Target, a pyridoxamine 5'-phosphate oxidase family protein: MTTTPMPVLEELSAAEALRLMAGVPVGRVVFTEGALPAIRPVHFVLDDGGIVFRIVGAQRLADGLHNTVVAFQTDEYQADRGDGWTVTATGHATRITDQDEIARLARQLPLPWSDRGHMFRIEPELVTGRRLTR

Starting nanobody: QVQLVESGGGLVQAGGSLRLSCAASGFTFSNYAMYWYRQAPGKEREWVAAIGVLGGRARYADSVKGRFTISRDNAKNTVYLQMNSLKPEDTAVYYCNVPAAFGGLLGPSYWGQGTQVTVSA

The site centers on the target's strand from E125 to T128, the loop residues E123 and P124 before it, and neighboring strands bearing F31, V69 and T90. Helical A14, A15 and L18 and the loop residue D48 complete it. The binder's CDR1 pairs with the strand, backbone to backbone, at E125 and V127. Numbering runs sequentially along each chain and follows no antibody scheme.

All structures and binding effects here are computed, and only experiments could confirm them. Each design adds binder swaps to the best so far, called the working design, and is compared with it.

What does R59→W do in CDR2? It is predicted to be harmful. The arginine lies against the target's E123, whereas with tryptophan the complex has no reliable pose. A bulky, neutral ring may be a poor substitute for a positive charge beside this acid. R59 stays.

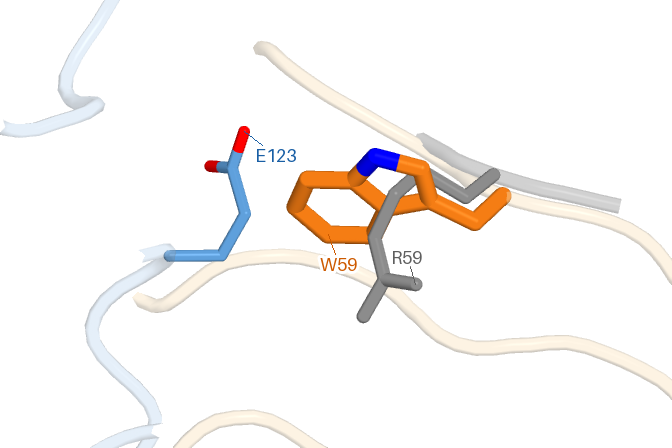
R59→W near the target's E123, with the old side chain gray, the new one orange and target residues blue. The close-ups each come from a single predicted structure, whose polar contacts are dashed; some don't hold up in repeat predictions, and the text doesn't count them.

How does A101→F + L105→I fare in CDR3? The pair outperforms in silico and becomes the working design. A101 only grazes the target's L126, but phenylalanine reaches V69, T90, E125 and L126. Position 105 makes no lasting contact with either side chain. The ring covering a largely nonpolar surface is the likelier cause, though this design cannot separate the swaps.

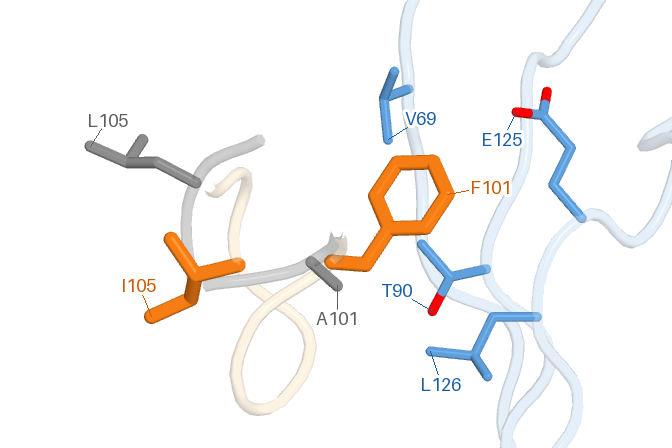
A101→F + L105→I with the target's V69, T90, E125 and L126.

Can lysine stand in for arginine, with R57→K in CDR2? The swap is predicted to be harmful and is dropped. R57 rests on the target's D48 and forms a salt bridge with E123, despite the like charge of R121 nearby. Lysine keeps the charge, yet no dependable pose emerges, suggesting that arginine's reach and broad hydrogen-bonding tip matter.

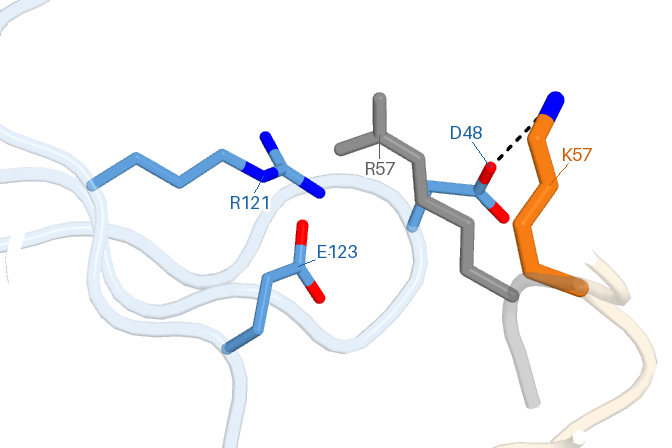
R57→K with the target's D48, R121 and E123.

What follows from Y35→G + P99→G, in CDR1 and CDR3? This design underperforms in silico, so both residues stay. Y35 hydrogen-bonds to the target's E125 and leans on it, while P99 just brushes it. With the glycines, the binder cannot be placed with confidence. The lost hydrogen bond or a looser backbone could be responsible.

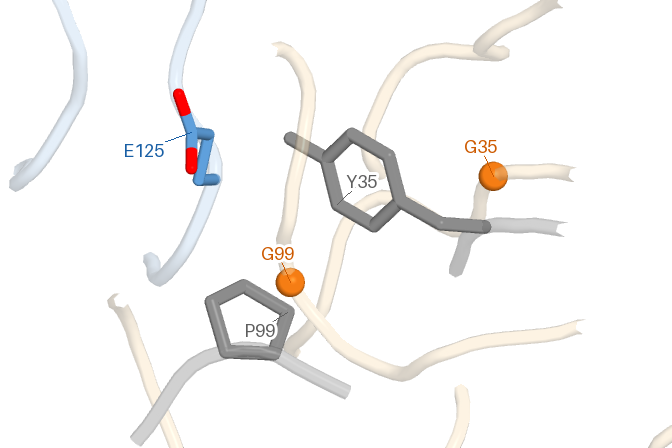
Y35→G + P99→G near the target's E125.

And P99→I on its own? It is predicted to be harmful and is set aside. Proline's faint contact with the target's E125 gives way to an uncertain pose. A branched hydrocarbon offers nothing to a carboxylate, which may be part of the reason.

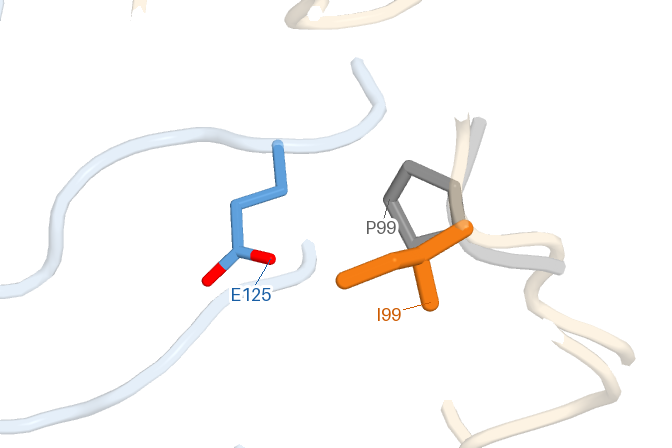
P99→I near the target's E125.

What happens with G104→I in CDR3? The swap is predicted to be helpful and joins the working design. Glycine has no stable contact, whereas isoleucine settles against the target's F31, V69, V70 and A71. The same kind of side chain finds nonpolar company here, and burying that surface plausibly explains the gain.

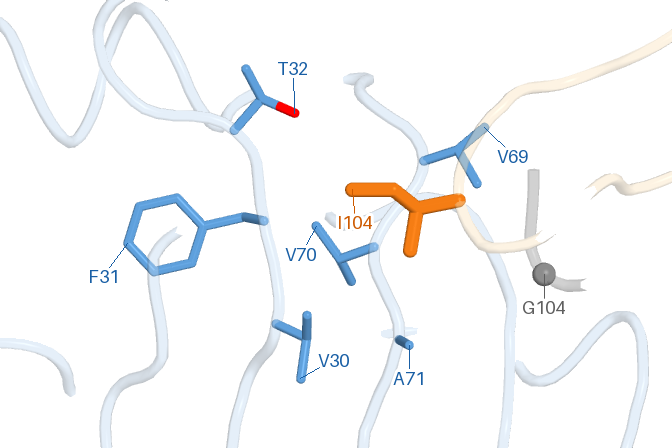
G104→I with the target's F31, V69, V70 and A71, the old binder overlaid on the new pose.

What if R59→D reverses a charge in CDR2? The design underperforms in silico and is discarded. Aspartate loses arginine's contact with the target's E123, as might be expected of two acids. Elsewhere, the binder's N31 and V53 gain packing on V127 and E125 respectively, while Y35 stops packing on E125.

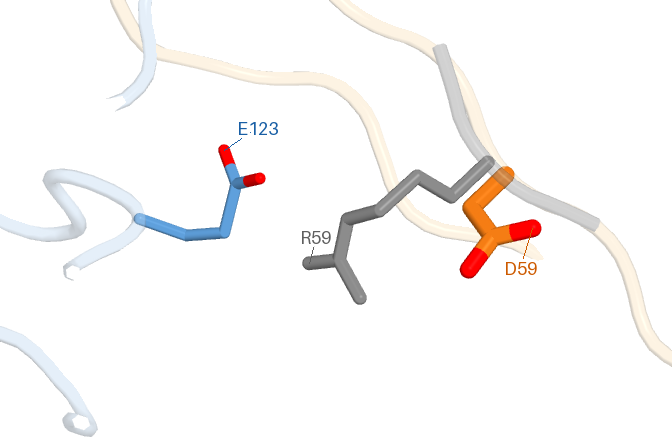
R59→D near the target's E123.

How does P99→K compare in CDR3? It outperforms the working design in silico and is kept. Like proline, lysine only skims the target's E125. The binder's V53 gains contact with E125 and L126, while Y35 loses its packing on E125. A positive charge near the acid could explain why lysine fares better than isoleucine, although no salt bridge appears in this design.

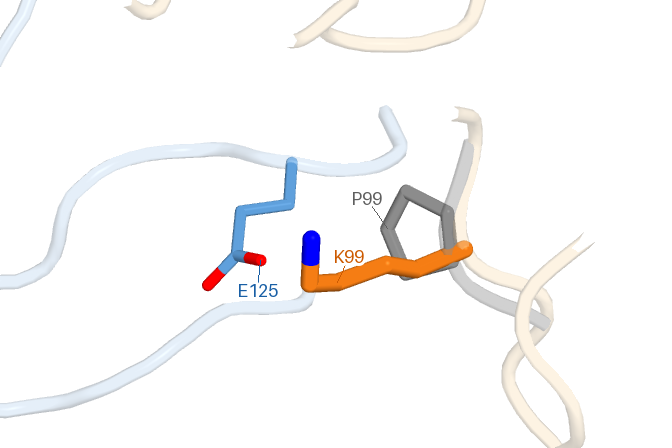
P99→K near the target's E125.

What about R59→H in CDR2? Histidine is predicted to be harmful, and arginine remains. By now R59 makes only glancing contact with the target's E123, and histidine does the same, so contacts do not explain the result. Tryptophan, aspartate and mostly neutral histidine all give up a full positive charge, which suggests that attraction at a distance counts.

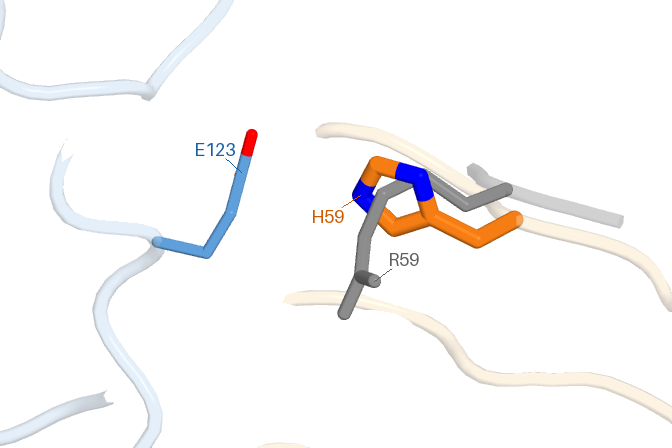
R59→H near the target's E123.

What comes of F101→G + I104→G in CDR3? The design underperforms in silico by a wide margin and is dropped. Position 101 leaves the target's V69, T90, E125 and L126, and position 104 trades F31 and V69 to A71 for a light touch on L126 and T128. New packing by the binder's R57 on E123 and L106 on L126 does not compensate. The two side chains appear to form a joint hydrophobic anchor, though their shares are not separated here.

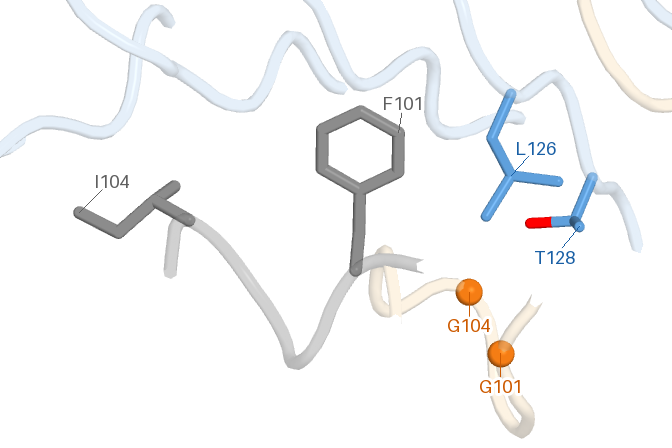
F101→G + I104→G with the target's L126 and T128, the old binder overlaid on the new pose.

Does A100→N in CDR3 make a difference? It is predicted to be helpful and is carried forward. Neither side chain holds a contact with the target. However, the binder's neighboring K99 now forms a salt bridge with E125, while V53 loses contact with L126. The benefit may be indirect, through the shape of the loop.

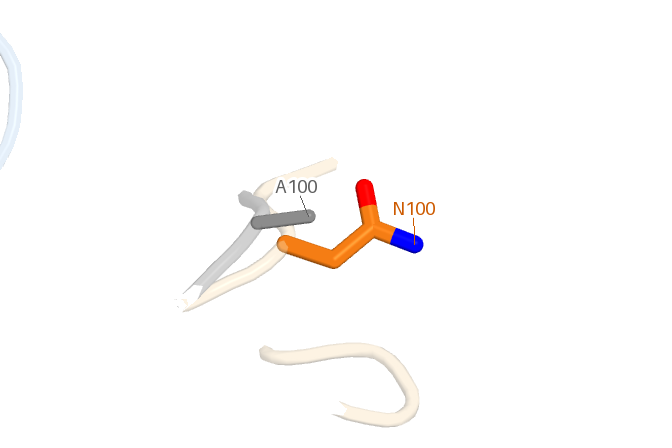
A100→N, with no target residue close enough to be drawn.

Where does Y32→E in CDR1 lead? It is predicted to be very harmful, so tyrosine stays. The ring lies on the target's L126, and with glutamate no trustworthy pose is found. The swap removes nonpolar cover and brings a negative charge toward E125, and either could be costly.

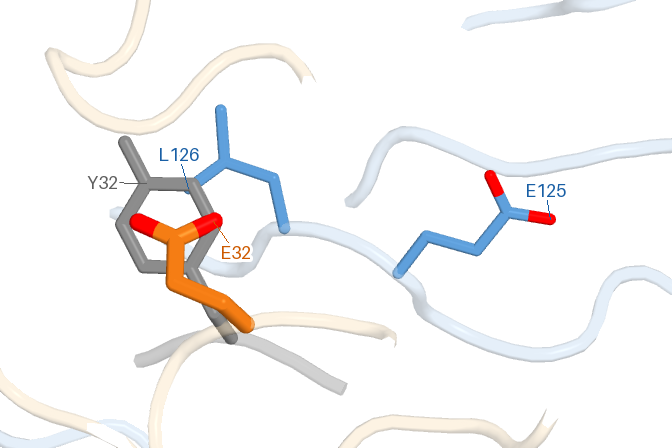
Y32→E with the target's E125 and L126.

How does N31→I play out in CDR1? It underperforms in silico and is not kept. Isoleucine preserves the backbone pairing with the target's V127 and adds packing on L126, but cannot make asparagine's side-chain hydrogen bond to the V127 backbone. The binder's L54 gains contact with L18, and V53 loses E125. A polar side chain seems better suited to this exposed strand edge.

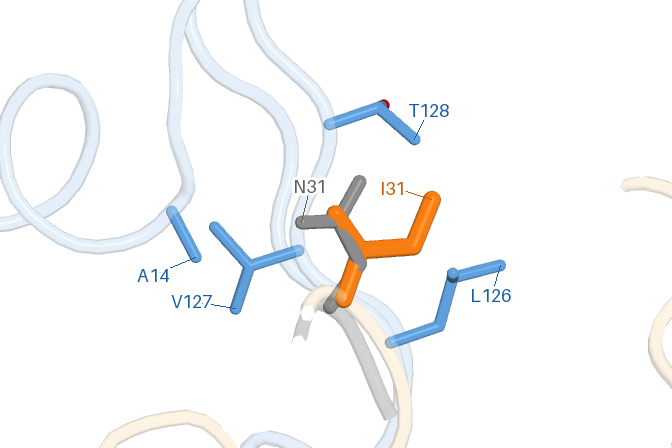
N31→I with the target's A14, L126, V127 and T128.

What is the effect of A33→W in CDR1? The prediction is that it is harmful, and alanine is retained. Tryptophan keeps alanine's packing and backbone pairing with the target's E125, spreads onto E123 and P124, and hydrogen-bonds to the P124 backbone. Binder CDR2 contacts shift too: V53 exchanges E125 for A14, L54 reaches L18, and R57 bonds to the D48 backbone. The added contacts do not explain the setback, though the ring may crowd a snug spot.

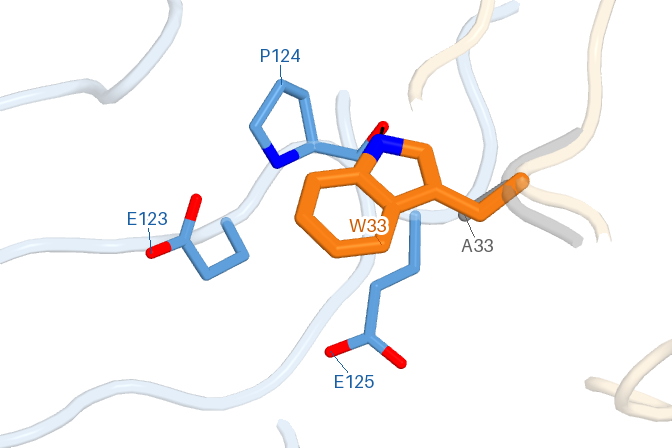
A33→W with the target's E123, P124 and E125.

What do Y35→R + L54→R bring to CDR1 and CDR2? Together they underperform badly in silico, and neither is kept. R35 replaces tyrosine's hydrogen bond to the target's E125 with a salt bridge, but the binder's K99 loses its own. R54 lies on the target's A15 and L18, where leucine covers A14 and A15, and I104 picks up the target's T32. Competition for E125 or a charge on the nonpolar helix could be to blame.

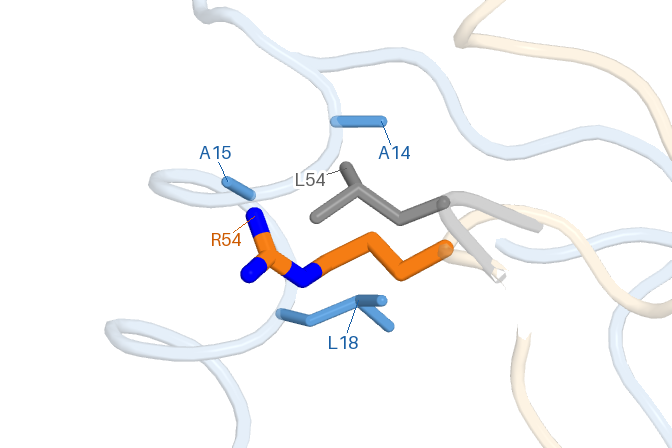
L54→R with the target's A14, A15 and L18.

How does G52→S turn out in CDR2? The swap is predicted to be helpful and enters the working design. Serine lightly touches the target's E123, where glycine has no lasting contact. The binder's L54 gains L18, while V53 loses E125 and N31 loses its side-chain bond to V127, so that bond is evidently dispensable here. These mixed changes give no clear explanation, although serine may steady the loop.

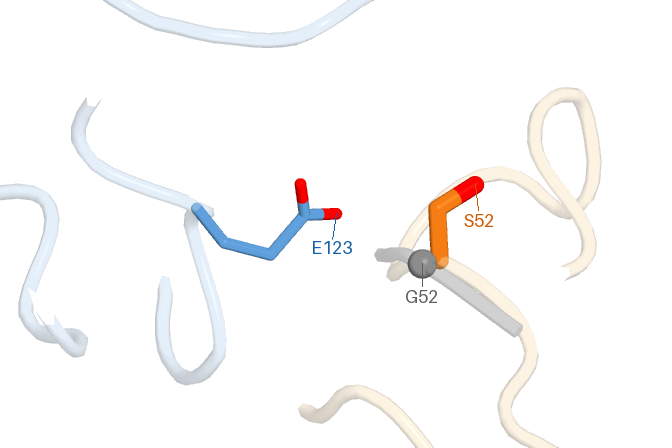
G52→S near the target's E123.

The best design overall carries G52→S + P99→K + A100→N + A101→F + G104→I + L105→I. It far outperforms the start in silico, with a confidently predicted interface.

Its sequence is: QVQLVESGGGLVQAGGSLRLSCAASGFTFSNYAMYWYRQAPGKEREWVAAISVLGGRARYADSVKGRFTISRDNAKNTVYLQMNSLKPEDTAVYYCNVKNFFGIILGPSYWGQGTQVTVSA

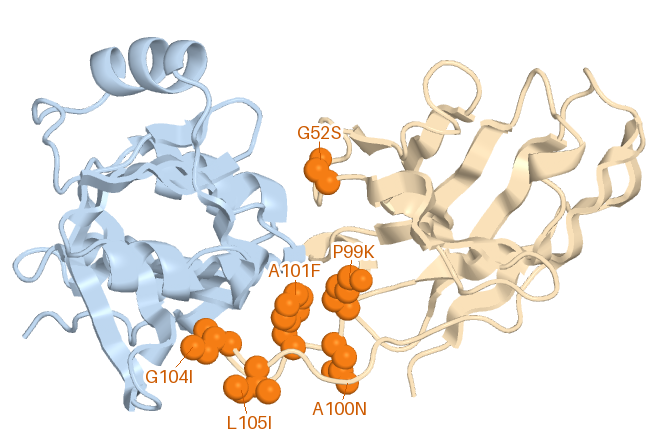
The whole final complex, with the target pale blue, the binder pale orange and side chains that differ from the start as orange spheres.

What does this target want from a binder? The predictions favor a CDR1 that pairs with the target's backbone at E125 and V127, using polar N31, aromatic Y32 over L126 and small A33, with Y35 hydrogen-bonding to E125. They favor hydrophobic side chains on the nonpolar surfaces: F101 and I104 on the patch spanning the target's F31, V69 to A71, T90 and L126, with L106 on V69, V53 on V127 and L54 on the helix.

Near the target's acids, they favor R57, which bridges D48 and E123, along with R59 and K99, although neither holds a firm contact in the final model. S52 and N100 seem to help indirectly.

The predictions argue against acids at binder positions 32 and 59, replacing either arginine at 57 or 59, tryptophan at 33, and isoleucine at 31 or 99. They also disfavor paired glycines at 35 and 99 or at 101 and 104, and paired arginines at 35 and 54.